# Tuning a minibinder against an *Entamoeba* coiled-coil protein

An aspartate sits on one helix of our target, with the positively charged side chains of a designed binder gathered around it. The target is a coiled-coil protein from *Entamoeba histolytica*, possibly just one domain of it, and the binder is an 82-residue helical miniprotein. Every structure and binding effect here is predicted by computer, and none is measured.

Target sequence: MVGLSKADVRRTFKTYAMGKNVITVDDAYEMFRDMDDGFKKTIDEFKVDFEQFDENKDEVLDVEEVWKLYKHYYPDEEY

Starting binder: SIREKLIRKLKRMLFRVLDKLKEEEGLTDEEYEEIKREVEELIEEYFEENEEVDLRTVFELLEKFAEKLRELVREKLRRRNQ

A model of the two together, with the target as the first chain:
């Protein structure tokens, strides 16, 4: 369990998106790998999950989509 | 120790950001190392002055020190253009 609030995820998103409103799959992968020392997915496995939340199919997620992806990985945590 | 692990985690995250800034802004190796050393000093000072730290501390400081990194990079670029 990582135990981050929505606010913590938003701050981390802002940092890894380099101030942009969307994050690429590679930057998001780095974000999740750095947030969770126990994150074991490969980039290819992560891309499958990332794409499930990419509603526009433009290969980026906004912060709300990243929050949904976070909850997908950590559904039992309190937010 | 847990404190040492938290410091290493924060450094790893911040230096990933600095690596990206180096590529985007074209920092020299010297500029990169100067900024890295300045931020390392700030991190060590924070952890020396604060007794109670945990994983949430890392994420709170990430935003603060990432903003500091961007400020330091901007200063180097401003000096280069003078």
């Amino acid at each position: 369990m990582v135990g981050l609030s929505k606010a913590d995820v938003r701050r981390t998103f802002k940092t890894y998106a380099m101030g942009k409103n969307v994050i690429t799959v590679d930057d998001a992968y780095e974000m999740f790998r750095d947030m969770d020392d126990g994150f074991k997915k490969t980039i290819d496995e992560f891309k499958v999950d990332f794409e499930q939340f990419d509603e526009n199919k433009d290969e980026v997620l906004d912060v709300e989509e990243v929050w949904k992806l976070y909850k997908h990985y950590y559904p039992d945590e309190e937010y | 120790s847990i404190r040492e692990k938290l410091i290493r985690k924060l450094k790893r995250m911040l230096f990933r950001v600095l690596d990206k800034l180096k590529e985007e802004e074209g920092l020299t190796d010297e500029e990169y190392e100067e900024i890295k050393r300045e931020v390392e000093e700030l991190i060590e000072e924070y952890f020396e002055e604060n007794e109670e730290v945990d994983l949430r501390t890392v994420f709170e400081l990430l935003e603060k020190f990432a903003e500091k990194l961007r400020e330091l990079v901007r200063e180097k670029l401003r000096r280069r253009n003078q």

That aspartate is the target's D34, part of an acidic patch with D27, E30 and D37. The binder's helix 1 meets the patch with K9, R12, R16 and K20, while its M13, V17 and L21 rest against the target's Y16 and M18. Helix 3 covers the target's L4, D8, R11, T12, T15 and M35.

Each mutant is built on the best design so far, called the template, and compared with it. All changes are in the binder.

## M13L

With M13L installed, the binder is predicted to bind less well. The methionine on helix 1 lies against the target's Y16 and D34, but leucine keeps only D34, and the binder's R12 loses its salt bridge to D37. A shorter, branched side chain probably lacks the reach to follow the tyrosine ring.

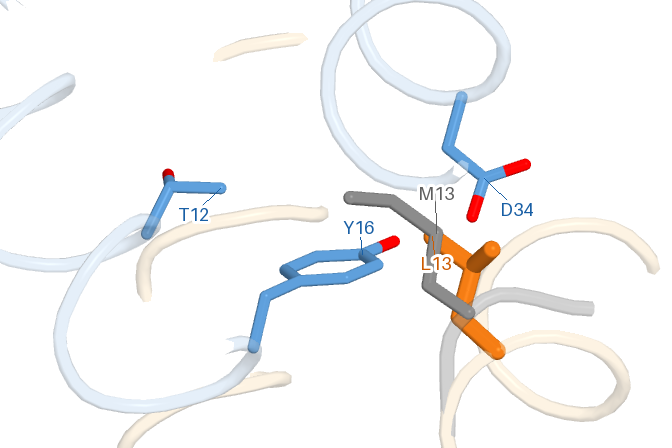
M13L beside the target's T12, Y16 and D34, with the old side chain in gray, the new one in orange and target residues in blue. These views use one predicted model apiece and draw its polar contacts as dashes; the discussion ignores those that don't recur across predictions.

## R56V

The R56V variant binds worse in the model. Arginine on helix 3 forms a salt bridge with the target's D8, though it also sits near the like charge of R11. Valine removes both and merely grazes L4 and D8, while some helix 1 contacts disappear too. Relieving the repulsion apparently does not pay for leaving D8 without a partner.

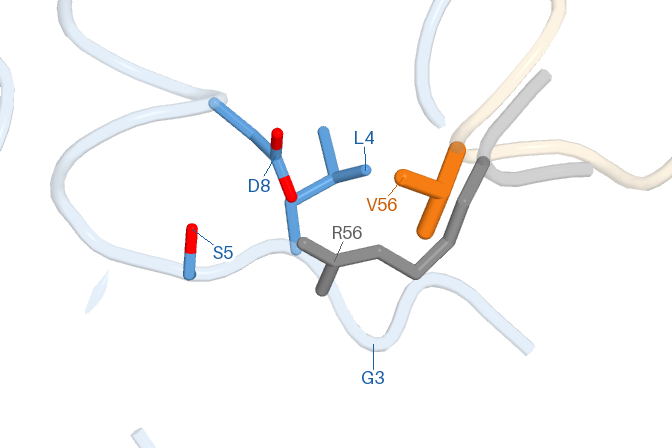
R56V with the target's G3, L4, S5 and D8.

## V17M

Next is V17M, which appears to impair binding. The helix 1 valine touches the target's M18, whereas methionine turns to T15 and Y16. The binder's L62 also picks up Y16, but its M13 loses that ring and its R12 loses salt bridges to D34 and D37. The longer side chain may be crowding its neighbors out of place.

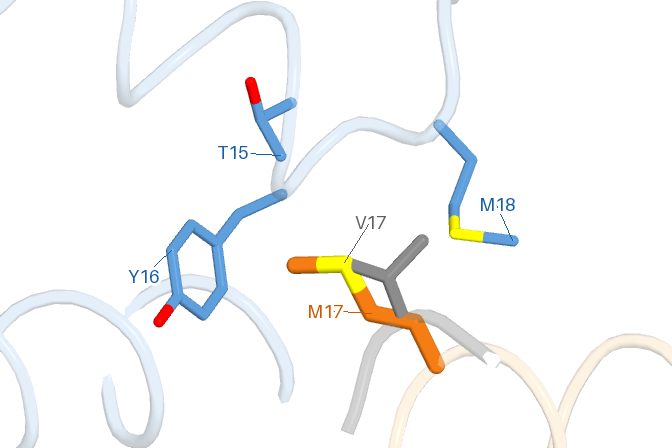
V17M with the target's T15, Y16 and M18.

## K9F + M13Y + K20I + F59Y

Modelled with the target, K9F + M13Y + K20I + F59Y is seemingly a far weaker binder. No reliable pose emerges, so there are no new contacts to read. The mutant gives up the lysines that pair with the target's D37, D27 and E30, and enlarges the side chains facing Y16, L4 and M35. Any of these could contribute.

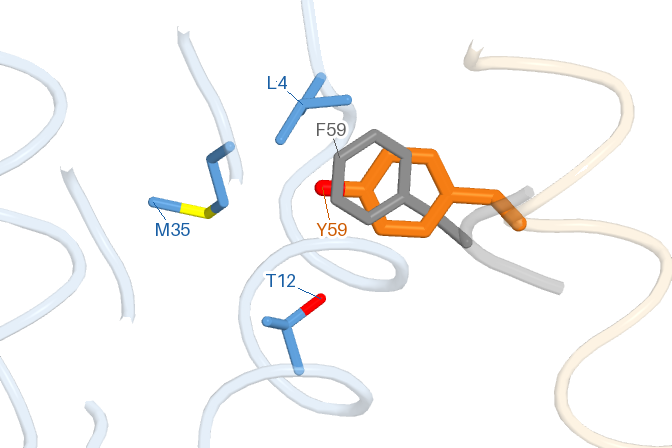
F59Y, one of this mutant's changes, with the target's L4, T12 and M35.

## R56H

Carrying R56H, the predicted complex is more stable than the template's. Histidine replaces the salt bridge to the target's D8 with a hydrogen bond and lies against that side chain. Being mostly neutral, it also avoids the repulsion from R11, so it seems to offer valine's relief while still serving D8. The binder's L55 gains contact with L4, and its R16 with D34. This mutant becomes the template.

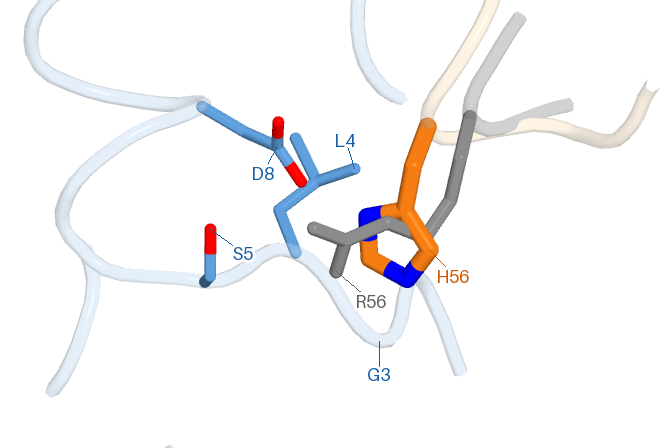
R56H with the target's G3, L4, S5 and D8.

## K9P + L55F + H56L + E63G

With K9P + L55F + H56L + E63G, the binder is expected to bind much less tightly. Proline drops the lysine's bonds to the target's D34, M35 and D37, leucine cannot hydrogen-bond to D8, and glycine abandons salt bridges to R11 and K14. The binder's F55 touches the target's M1 instead of L4. Proline and glycine also tend to destabilize helices, but the changes cannot be judged separately here.

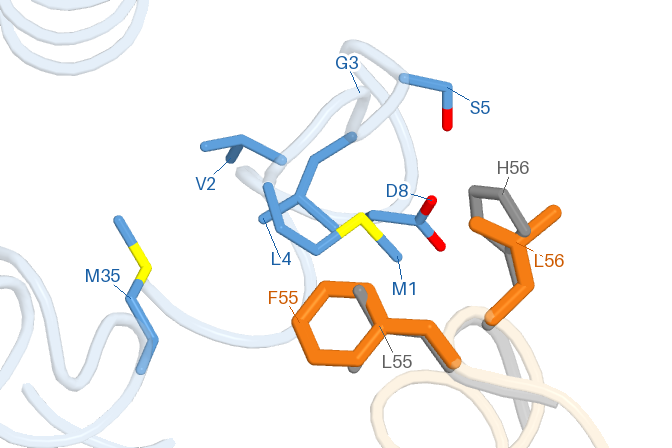
H56L and L55F with the target's M1, V2, G3, L4, S5, D8 and M35.

## L55F

With L55F alone, the model predicts a superior binder. Leucine on helix 3 touches only the target's L4, while phenylalanine spans V2 and L4. The broader ring plausibly covers more of this greasy N-terminal loop, even though the binder's F59 loses touch with T12 and M35. A useful change can evidently hide inside a poor combination. L55F joins the template.

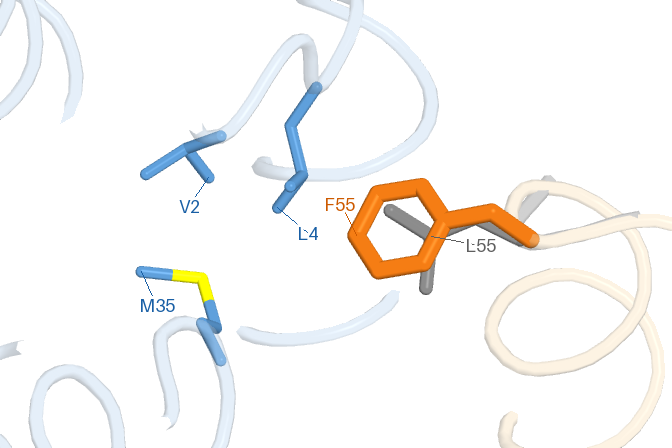
L55F with the target's V2, L4 and M35.

## R12Y + K20I + L21F + E24S

The R12Y + K20I + L21F + E24S variant is computed to bind far worse, and the model cannot place it with confidence. In the template, the binder's R12 and K20 pair with the target's D34, D37, D27 and E30, while its L21 and, faintly, E24 touch M18. Stripping positive charge from opposite an acidic patch is a likely cause, though unproven.

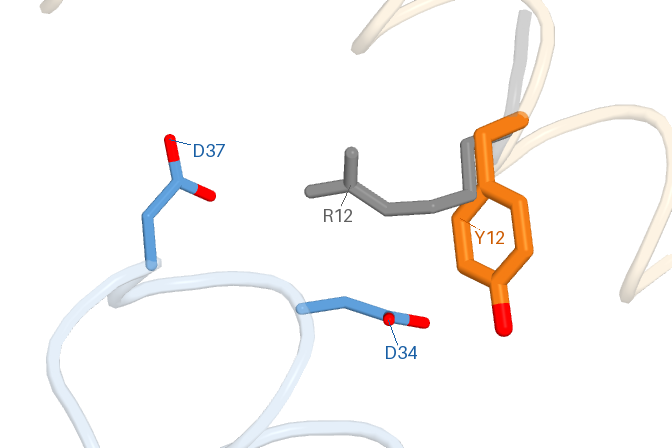
R12Y, with the variant laid onto the earlier design's pose, beside the target's D34 and D37.

## K20E

Here the change is K20E, and it appears to weaken binding. Glutamate still leans on the target's M18, but the salt bridges to D27 and E30 are gone and a negative charge now sits near D27. Since the packing survives, charge is the likely explanation.

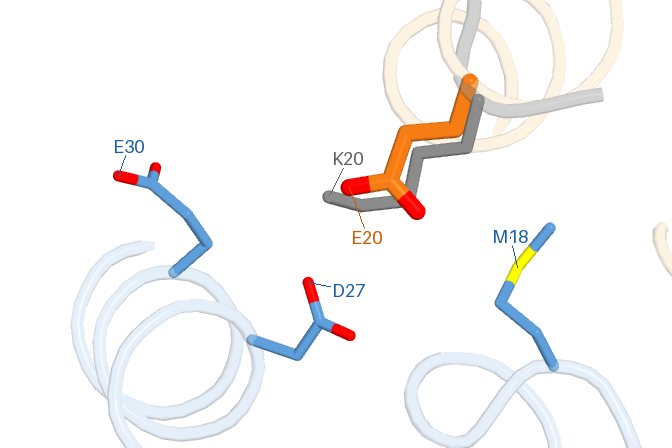
K20E with the target's M18, D27 and E30.

## K9L + L21Y + E24A + F65I

K9L + L21Y + E24A + F65I is seemingly a stronger binder in the model. Leucine trades the lysine's backbone hydrogen bonds and D37 salt bridge for nonpolar contact with the target's M35, which the binder's M13 now touches too. Y21 keeps the contact with the target's M18, and neither A24 nor I65 steadily touches the target.

Nearby, the binder's V17 shifts from M18 to T15, and its R12 rests on D34 without the salt bridge. Better burial of the target's M35 may help, but no single change can claim the gain. All four enter the template.

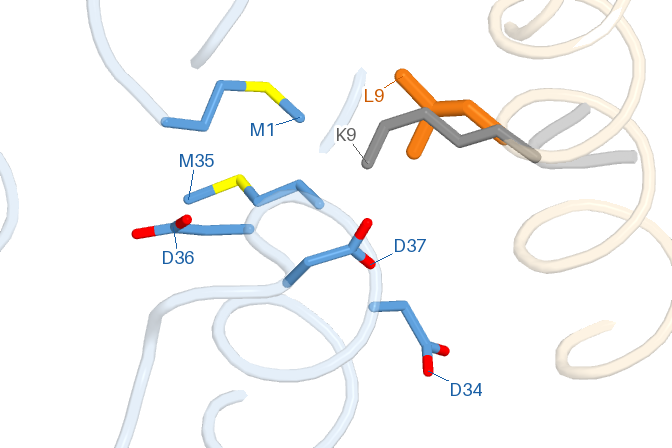
K9L with the target's M1, D34, M35, D36 and D37.

## F59N

Carrying F59N, the modelled complex looks far less stable. The helix 3 phenylalanine covers the target's L4 and D8. Asparagine keeps D8 and adds a hydrogen bond to T12, but leaves L4. The binder's F55 loses L4 as well, its M13 loses M35 and its V17 loses Y16. The ring seems to support packing across both helices, which a small polar group cannot do.

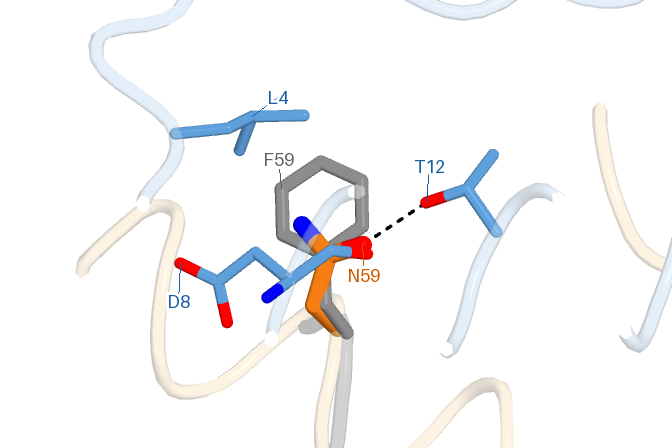
F59N with the target's L4, D8 and T12.

## E60A

With E60A, the binder is expected to bind about as tightly. Glutamate and alanine on helix 3 both only brush the target's R11, so there is no salt bridge to lose. The template keeps E60.

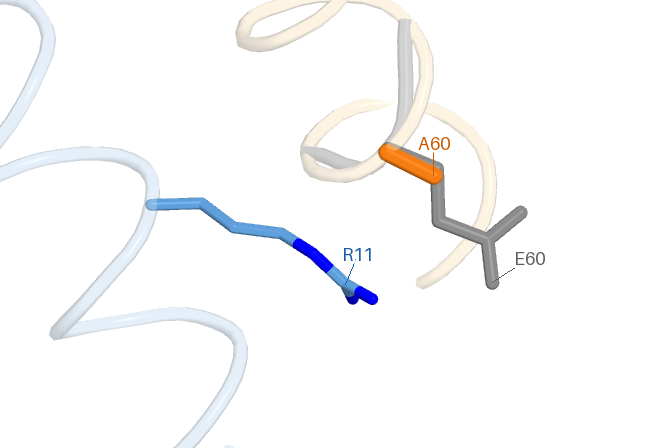
E60A with the target's R11.

## L9N

L9N is predicted to make an inferior binder. Leucine rests on the target's M35, whereas asparagine finds no lasting contact, and the binder's M13 lets go of M35 too. New interactions elsewhere, including a salt bridge from the binder's R12 to D34, do not compensate. Asparagine is probably too polar to pack like leucine and too short to reach like lysine.

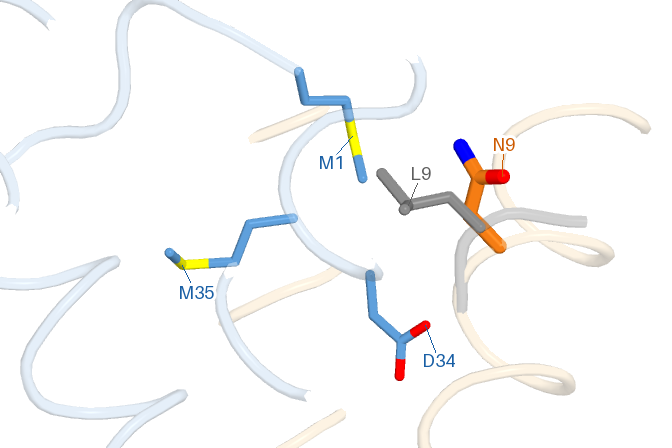
L9N with the target's M1, D34 and M35.

## M13D + K20M + F55R + L62I

The M13D + K20M + F55R + L62I variant binds far worse by prediction, with no trustworthy pose. It puts charges where the template has nonpolar contacts with the target's Y16, M35, M1 and L4. It also removes the lysine serving D27 and E30 and reshapes the side chain over T12 and T15. The blame cannot be divided among them.

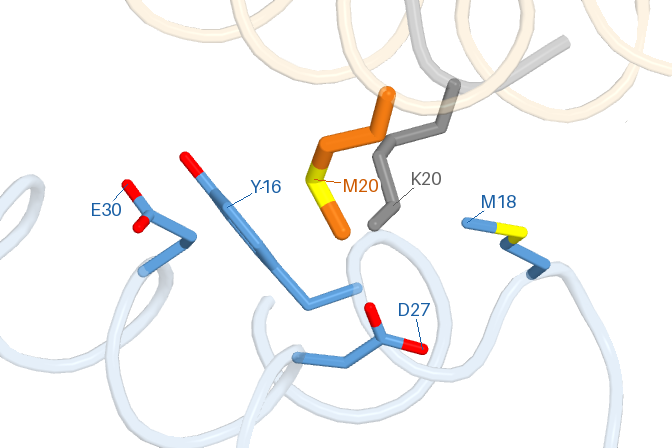
K20M with the target's Y16, M18, D27 and E30.

## L62Q

Modelling L62Q suggests that it impairs binding. Leucine on helix 3 lies across the target's T12 and T15, and glutamine hydrogen-bonds to both instead, while the binder's M13 loses M35. Threonine offers a methyl group as well as a hydroxyl, and the new bonds may not repay the cost of pulling an amide out of water.

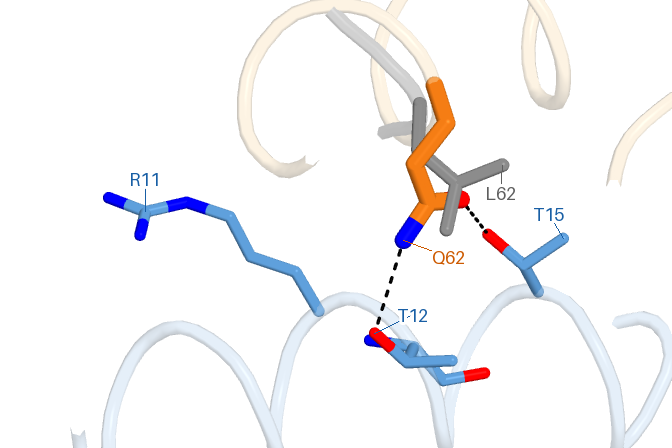
L62Q with the target's R11, T12 and T15.

## E67D

In the modelled complex, E67D is seemingly no different as a binder. The shorter acid on helix 3 still forms a salt bridge with the target's K14, whose flexible side chain can presumably adjust. Other contacts shift without a clear net effect, and the template keeps E67.

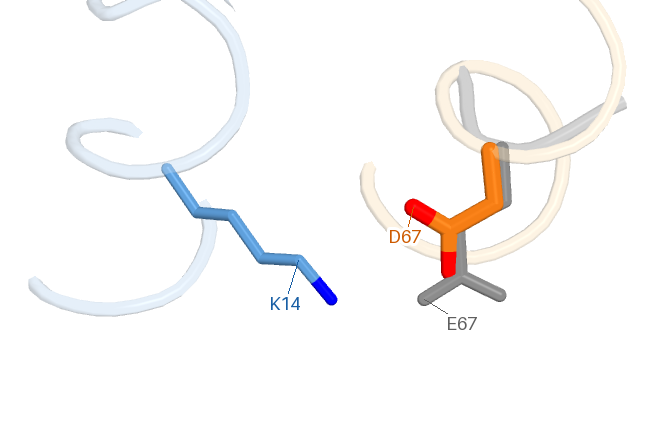
E67D with the target's K14.

## R16A

Carrying R16A, the complex is predicted to be less stable. The helix 1 arginine stretches along the target's Y16, E30 and D34 and forms a salt bridge with D34. Alanine scarcely reaches any of them, so packing and charge pairing go together.

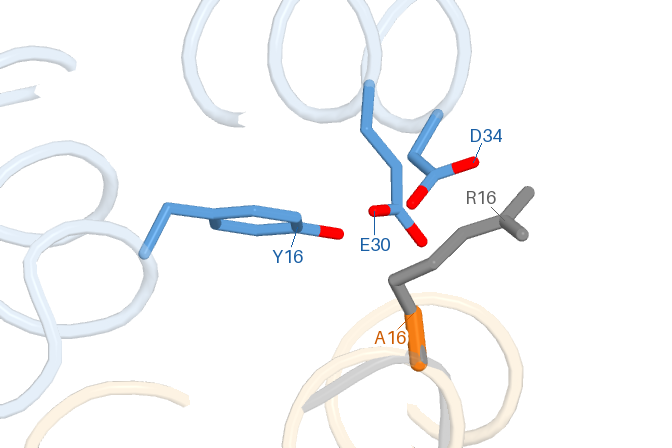
R16A with the target's Y16, E30 and D34.

## E71A

With E71A, binding is expected to stay about the same. Neither side chain at this helix 3 position makes lasting contact with the target, and the template is unchanged.

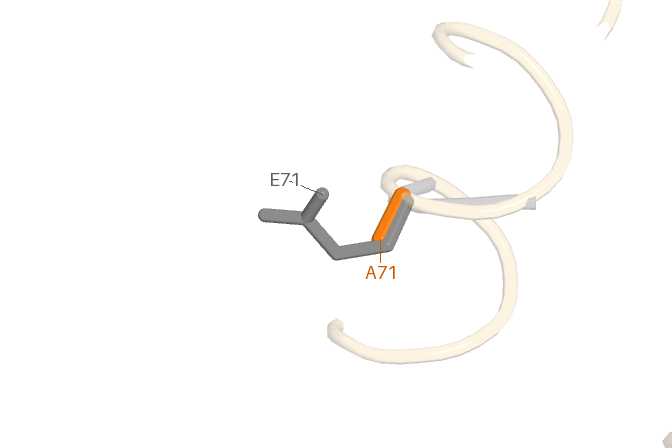
E71A, with no target residue close enough to draw.

## L9K + R12K + F55I + F59Y

With L9K + R12K + F55I + F59Y installed, the model predicts a roughly equivalent binder. K9 regains its bonds to the target's D34 and M35 backbone and to D37, while K12 pairs with D34 instead of D37. Isoleucine at 55 hardly touches the target's L4, but tyrosine at 59 spreads across L4, D8, T12 and M35. Gains and losses may be cancelling, and the template stays as it is.

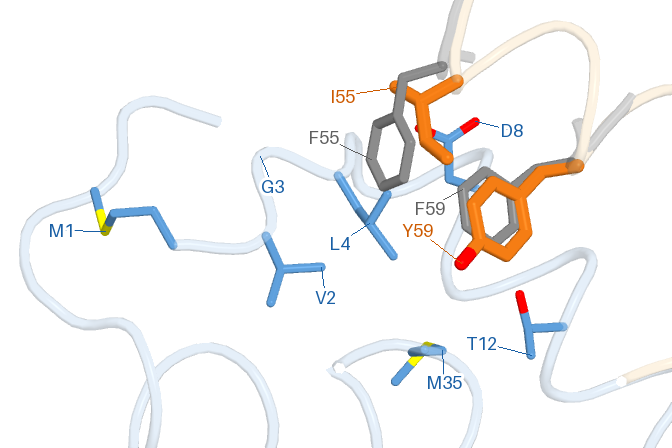
F59Y and F55I with the target's M1, V2, G3, L4, D8, T12 and M35.

## The resulting design

The best design carries K9L + L21Y + E24A + L55F + R56H + F65I. It is predicted to bind far better than the starting design, and its interface is modelled with confidence.

Final binder: SIREKLIRLLKRMLFRVLDKYKEAEGLTDEEYEEIKREVEELIEEYFEENEEVDFHTVFELLEKIAEKLRELVREKLRRRNQ

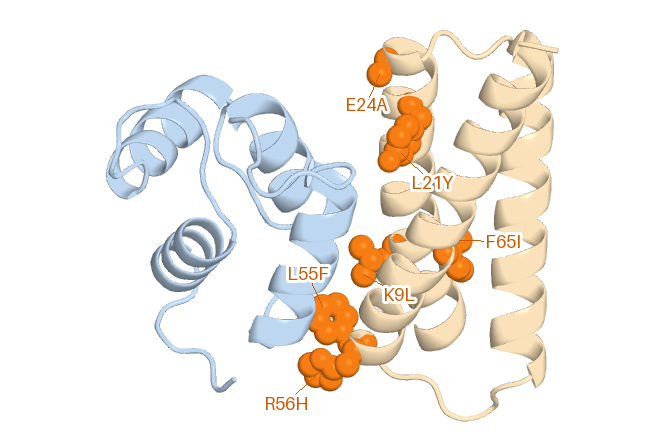
The whole final complex, with the target in pale blue, the binder in pale orange and side chains that differ from the start as orange spheres.

## What this target wants

On helix 1, the predictions favor long, positive side chains facing the target's D27, E30, D34 and D37. That means arginine at binder position 16, lysine at 20 and arginine at 12, where lysine is tolerated in one combination. Among them, the binder's M13 and V17 fit against the target's Y16 better than the alternatives tried. Position 9 can use leucine against the target's M35, or lysine reaching on to D37.

On helix 3, they favor an aromatic ring at 59 and phenylalanine at 55 over the target's L4, histidine at 56 for D8, and leucine at 62 across T12 and T15. Acids at binder positions 63 and 67 complement the target's R11 and K14, while 60 and 71 tolerate alanine.

The models argue against negative charge at binder position 20, short side chains at 16 or 56, and polar amides at 9, 59 or 62. At those last two positions, new hydrogen bonds to the target's threonines do not make up for the lost nonpolar packing.